Nanobody design against a Cytobacillus phage tail terminator protein

The target was a phage tail terminator family protein from Cytobacillus, possibly a single domain of it. The site comprised one face of a helix near the N-terminus and the long loop after it. All structures and outcomes here were computed, and none was measured in an experiment.

Target sequence: MITYKDIKLAINSKLINKFNIEVNSNDVKEGFIRPSFFVSLDNIAPSSTVDQVEKSLTVRINYFPTDKDNFSLELLDIQEQLENLFNLKLEVLDRLINIDEVNALTTDGVLEFSFDISFYDGKEEIDYPLMHELDYEKG

Starting nanobody, numbered sequentially along the chain: EVQLVESGGGLVQAGESLRLSCAASGSISSYLFVGWYRQPPGKQREGVAAININGVAQYAESVKGRFAISKANAKNTVYLQMNSLRPEDTAVYYCKVGDNFNDYWGQGTQVTVSS

This is the structural model for those sequences.
Amino acid sequence: MITYKDIKLAINSKLINKFNIEVNSNDVKEGFIRPSFFVSLDNIAPSSTVDQVEKSLTVRINYFPTDKDNFSLELLDIQEQLENLFNLKLEVLDRLINIDEVNALTTDGVLEFSFDISFYDGKEEIDYPLMHELDYEKG
Amino acid sequence: EVQLVESGGGLVQAGESLRLSCAASGSISSYLFVGWYRQPPGKQREGVAAININGVAQYAESVKGRFAISKANAKNTVYLQMNSLRPEDTAVYYCKVGDNFNDYWGQGTQVTVSS
């Protein structure tokens, strides 16, 4: 089972390892150290078939530049690095999850980098007797 | 769960130095970041310095070159060396460890810098 906490920690770890920049917490909404990231998950939309739960969500990574008044080249550089870092797959708990719908937008000197992820989870593990029979045809 | 206790605050004159300590009740080596925050009188809490799991430090512009953060993982302790103190550095200083999900704060230590 992949939790939303697992996803957020995976993203935060990739950001820290790549950039060595603080990922802001909800505890400090102003007066944060620059540069910094803020990561949020939203648009969470579970969908089920008989056999599986598909989970989907949007990851939003906001980057607050070093200089809030002179940021244009910095934001382009960070956007390019984020595109390379979050390319095709996201590893969460040794699973590889597809990344799609990558977008970037700068508003009021803040870069918002976002993408969608979706994966199937949960229901396959509930059918232990069915997994036991996967190697056999039922007569 | 980690408990944090700050110490080393006090009253000093402008231009003097203080060293803050933050003692943790358990290991801090696995958290993504450790930091110092401060709340000046009548203002919101603000970031001062952070050191990440890779040992790389960041500083607020207002303290860069004057303050130095370090951590001693073997002692479960975080330090903030504050040099060339100014009256505007007057605040309650808080230690934090965490990963933006499981975050732990100290109760704070008062630093007062008189002119």

On the target, the helical part of the site ran from Lys5 to Asn17 and the loop from Asn20 to Pro35. The nanobody's CDR1 lay against the helix, CDR2 met the helix end and the loop, and CDR3 reached both. Framework residues also covered the loop, with binder Tyr37 hydrogen-bonding to target Glu22 and binder Gly47 pairing backbones with target Gly31. Mutations always refer to the nanobody, and each mutant was built on and compared with the current lead, initially the starting design.

The first mutant combined N54L and Q58L in CDR2. Asn54 had hydrogen-bonded to target Asn17 and Asn20, while Gln58 had rested against target Ile21 and Ile33 and bonded to the backbone of Glu22 and Pro35. Predicted affinity fell sharply, and no reliable binding mode emerged. Leucine side chains cannot form hydrogen bonds, which probably mattered, though the two mutations could not be judged separately.

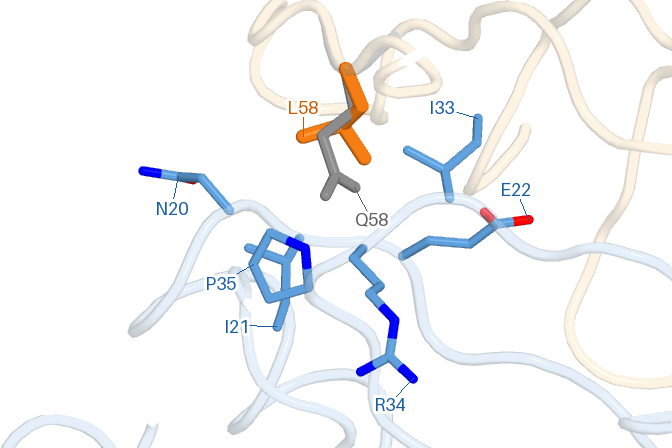
Q58L is shown with the target's Asn20 to Glu22 and Ile33 to Pro35, with the old side chain in gray, the new one in orange and target residues in blue. In every panel, a dashed line is a polar contact in that particular model; only those that persist from model to model count as bonds in the text.

F33Q replaced a CDR1 phenylalanine that had only grazed target Val23. Predicted binding was improved, and this mutant became the current lead. Gln33 lay against target Ile16, Glu22 and Val23 and hydrogen-bonded to the Val23 backbone, while binder Asn100 moved from target Ser25 to Leu9. An amide likely suited this spot because it could satisfy an exposed backbone group in the loop.

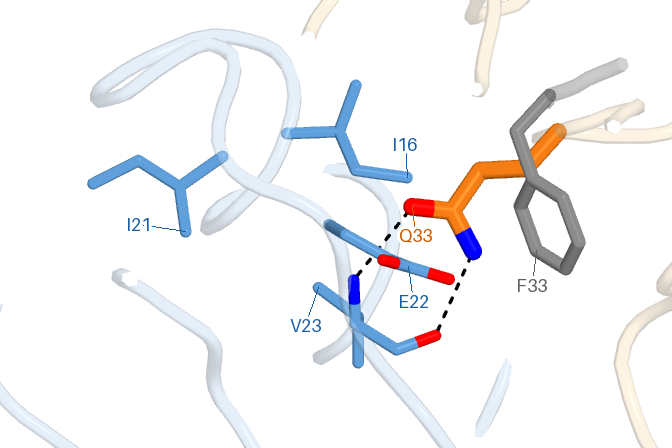
F33Q is shown beside target Ile16, Ile21, Glu22 and Val23.

Q33M then exchanged that glutamine, with its bond to the target's Val23 backbone, for a nonpolar residue of similar length. The mutant came out behind in the prediction. Met33 still touched target Ile16 and Glu22 but lost Val23, suggesting that the polar tip mattered more than simply filling the space.

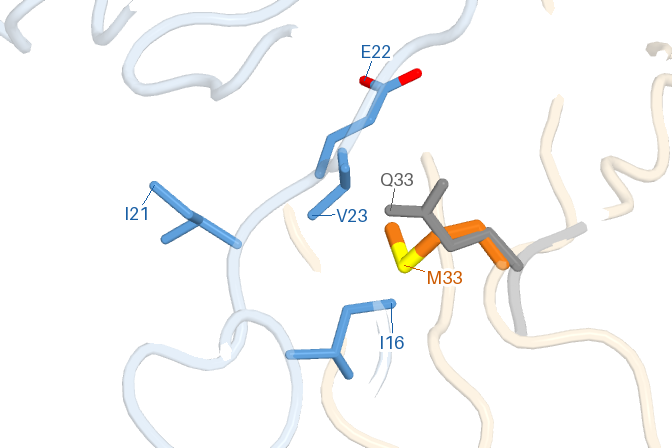
Q33M is shown among target Ile16, Ile21, Glu22 and Val23.

In CDR3, N100Q lengthened a side chain that had leaned on target Leu9. Predicted binding was essentially unchanged, so the current lead stayed. Gln100 touched target Asn12 and used its backbone to bond to Lys8, and binder Asp99 gained a salt bridge with target Lys5. The new contacts apparently did no more than offset the old one.

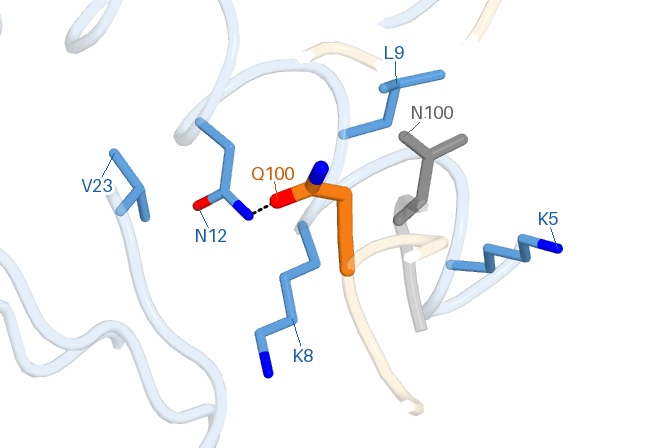
N100Q is shown with target Lys5, Lys8, Leu9, Asn12 and Val23.

Q58P placed proline where glutamine had contacted target Ile33 and bonded to the backbone of Glu22 and Pro35. This was predicted to destabilize the complex severely, and the nanobody could not be placed with confidence. Proline lacks both the reach and the amide needed to bridge those parts of the target loop, and it may also have distorted the binder's own strand.

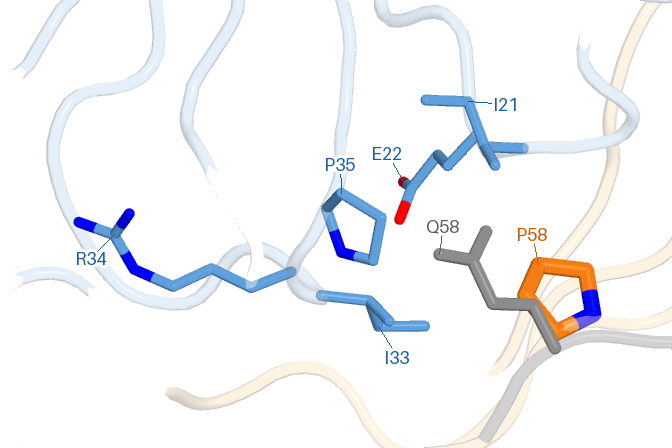
Q58P is shown near target Ile21, Glu22, Ile33, Arg34 and Pro35.

L32I changed the branching of a CDR1 residue that sat against target Leu9 and Asn12. Predicted affinity dropped steeply. Ile32 contacted Asn12 and Ile16 but left Leu9, and neighbouring binder Gln33 lost its close fit with target Ile16 and Glu22. Branching next to the backbone may have disturbed how CDR1 sat on the helix, even though size and hydrophobicity were preserved.

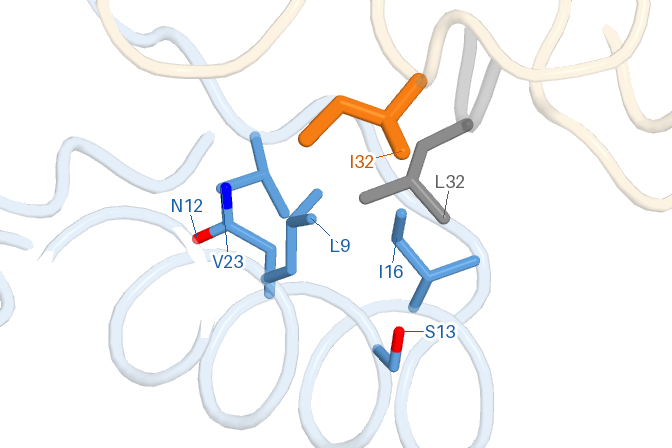
L32I is shown against target Leu9, Asn12, Ser13, Ile16 and Val23.

The next mutant carried Q33Y and D103Y. Gln33 had touched target Ile16, Glu22 and Val23 and bonded to the Val23 backbone, whereas Asp103 had only brushed target Ser25. The pair came out far behind in the prediction. Tyr33 kept only Glu22, while Tyr103 bonded to target Asn24 and the Ser25 backbone and lay against Asn26. The nanobody shifted, and its Gly47 switched backbone partners from target Gly31 to Phe32. The bulky rings may have displaced it, at a cost the new bonds did not repay.

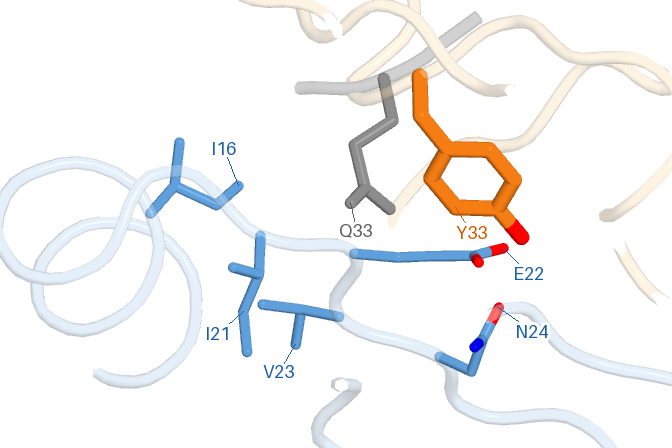
Q33Y is shown with target Ile16 and Ile21 to Asn24.

Q33F and Q58F together replaced the glutamines that bonded to the target backbone, Gln33 at Val23 and Gln58 at Glu22 and Pro35. Predicted binding was greatly reduced, with no dependable model of the complex. Since the starting design had docked with Phe33, the collapse pointed mainly to Phe58, whose ring could not supply the glutamine's hydrogen bonds.

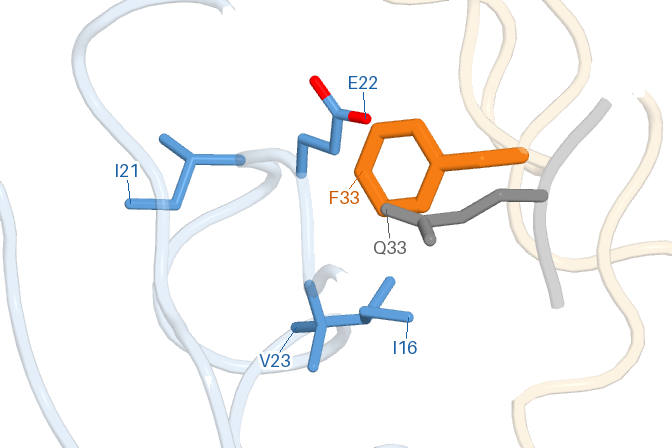
Q33F is shown next to target Ile16, Ile21, Glu22 and Val23.

N52R and N54T altered the CDR2 asparagines at the end of the target helix. Asn52 had touched target Ile16 and bonded to Asn20, and Asn54 had bonded to Asn17. The combination was expected to hurt badly, and it gave no trustworthy placement. Arginine may have been too long and threonine too short to reproduce these bonds, but either could have been responsible.

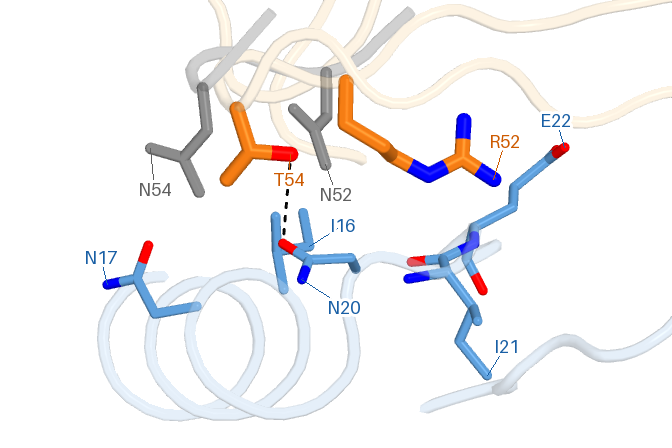
N52R and N54T are shown with target Ile16, Asn17, Asn20, Ile21 and Glu22.

L32F was paired with F101L. Leu32 had contacted target Leu9 and Asn12, and Phe101 had lain along target Lys5 and Lys8. Predicted affinity fell by a wide margin. Phe32 reached Leu9 and Ile16 but lost Asn12, and binder Gln33 parted from target Ile16. Leu101 made only glancing contact with target Lys8, Ser25 and Asn26. A poorer fit on the helix was a plausible cause, though it could not be assigned to one mutation.

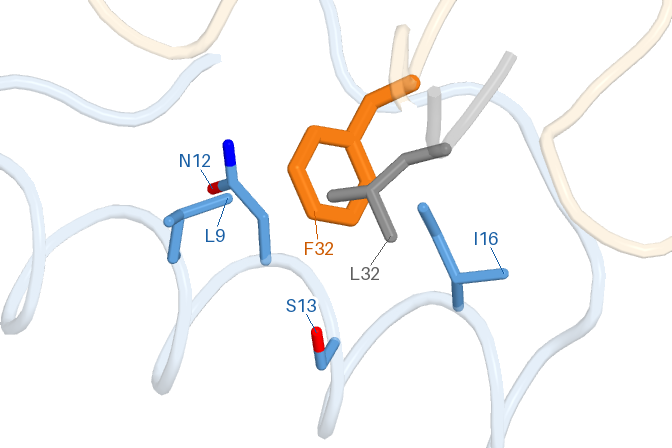
L32F is shown against target Leu9, Asn12, Ser13 and Ile16.

Another CDR2 mutant joined A50R with N54L. Ala50 had sat at the edge of contact with target Glu22 and Ile33, and Asn54 had bonded to target Asn17. The prediction put this mutant far behind and left its binding mode unresolved. Despite the nearby acidic Glu22, there may have been no room for arginine, and Leu54 again removed a hydrogen-bonding group.

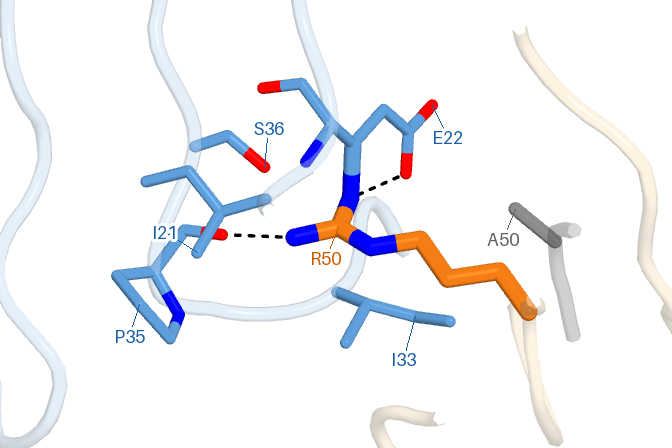
A50R is shown near target Ile21, Glu22, Ile33, Pro35 and Ser36.

Q33F was next combined with V56S. Gln33 had bonded to the target's Val23 backbone, and Val56 had rested on target Asn20. Together they were predicted to destabilize the complex considerably. Phe33 touched target Ile16, Ile21, Glu22 and Val23 without that bond, Ser56 hydrogen-bonded to Asn20, and binder Asn52 lost target Ile16. Returning to phenylalanine likely explained part of the loss, and the serine's new bond evidently did not compensate.

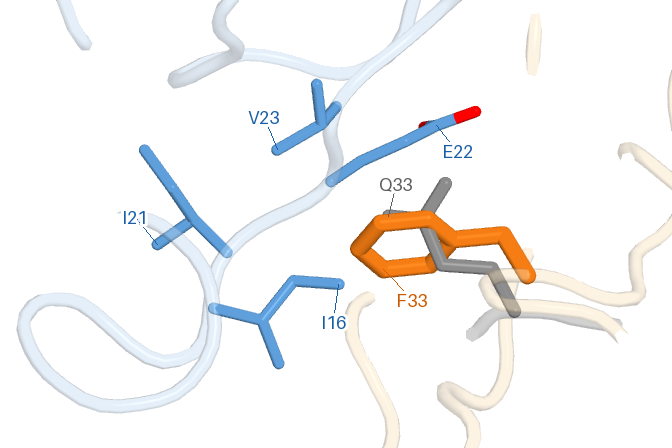
Q33F is shown amid target Ile16, Ile21, Glu22 and Val23.

G98L and F101S redistributed bulk within CDR3. Gly98 had made no lasting target contact, while Phe101 had covered target Lys5 and Lys8. Predicted affinity rose, and both mutations passed into the current lead. Leu98 settled against target Val23, and Ser101 kept both lysine contacts while adding a bond from its backbone to Lys8. Binder Lys96 now bonded to target Asn24 and the binder's Asn100 backbone to target Asn12, although Gln33 fitted less closely against Ile16 and Val23. Leucine may have filled a hydrophobic gap while serine let CDR3 approach the helix, but neither was tested alone.

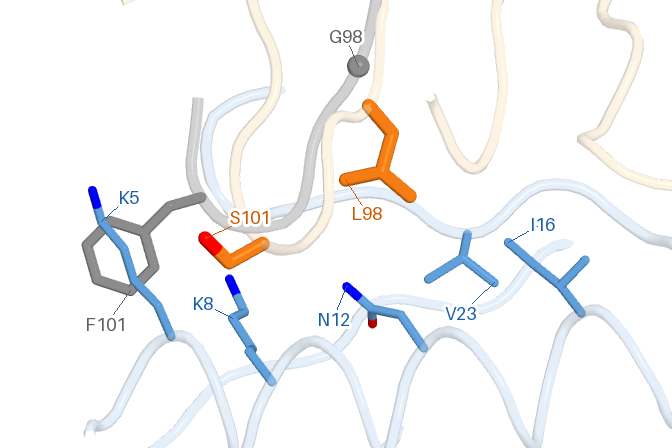
G98L and F101S are shown with target Lys5, Lys8, Asn12, Ile16 and Val23.

N100S shortened a residue that touched target Leu9 and bonded through its own backbone to target Asn12. The mutant came out about level in the prediction and was not kept. Ser100 preserved both interactions, suggesting that the asparagine's amide contributed little.

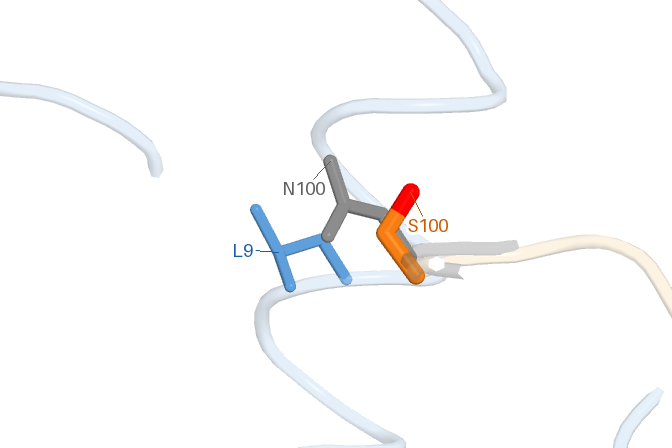
N100S is shown beside target Leu9.

L32H and Q58R were made together. Leu32 had by then spanned target Leu9, Asn12 and Ile16, and Gln58 had contacted target Ile21 and Ile33 while bonding to the backbone of Glu22 and Pro35. Predicted binding was drastically reduced, and no credible docked arrangement remained. Histidine was probably too polar for the helix patch, or arginine a poor geometric substitute for glutamine, or both.

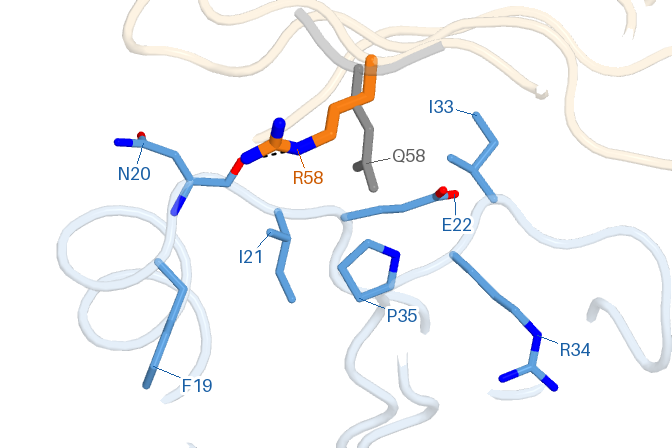
Q58R is shown with the target's Phe19 to Glu22 and Ile33 to Pro35.

N100G and N102E returned to CDR3. Asn100 had touched target Leu9 and bonded through its backbone to Asn12, while Asn102 had scarcely reached target Lys5. The pair was expected to help and was carried forward. Gly100 gave up Leu9 but kept the backbone bond, and Glu102 lay along Lys5 and formed a salt bridge with it. Binder Leu32 gained target Ser13 and binder Leu98 gained target Asn12, while Ser101 lay less closely against target Lys8. Charge pairing and a more flexible loop were both plausible contributors, and their effects were not separated.

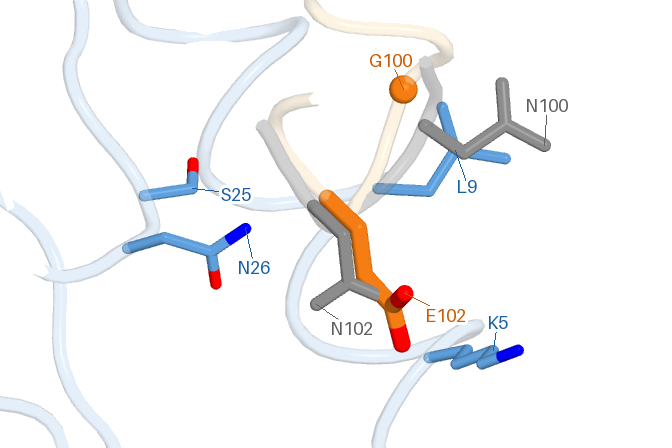
N100G and N102E are shown with target Lys5, Leu9, Ser25 and Asn26.

This last mutant was the best design overall, carrying F33Q, G98L, N100G, F101S and N102E. It came out far ahead of the start in the prediction, with a confidently modelled interface.

Final sequence: EVQLVESGGGLVQAGESLRLSCAASGSISSYLQVGWYRQPPGKQREGVAAININGVAQYAESVKGRFAISKANAKNTVYLQMNSLRPEDTAVYYCKVLDGSEDYWGQGTQVTVSS

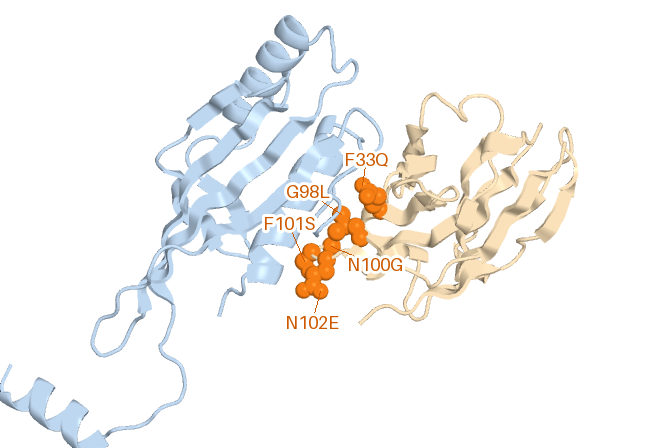
The whole final complex is shown with the target in pale blue, the binder in pale orange and side chains that differ from the start as orange spheres.

Along the target loop, the predictions favored amides that bonded to the backbone: binder Gln33 at Val23, and binder Gln58 at Glu22 and Pro35. They also favored keeping binder Asn52 and Asn54 against target Asn20 and Asn17, with Val56 alongside, although these positions were only changed in double mutants. Binder Tyr37 and Lys96 engaged target Glu22 and Asn24 in the final model, and Gly47 paired with target Gly31, but none of these was varied.

Along the helix, the predictions favored leucine at binder position 32, covering target Leu9, Asn12, Ser13 and Ile16. The preferred CDR3 combined a hydrophobic residue at 98 against target Val23, small residues at 100 and 101 whose backbones bonded to Asn12 and Lys8, and an acidic residue at 102 facing Lys5. Position 100 tolerated several side chains. The predictions argued against methionine or aromatic rings at 33, reshaping Leu32, and replacing Gln58 or the CDR2 asparagines, since every mutant that changed those CDR2 residues lost a reliable binding mode.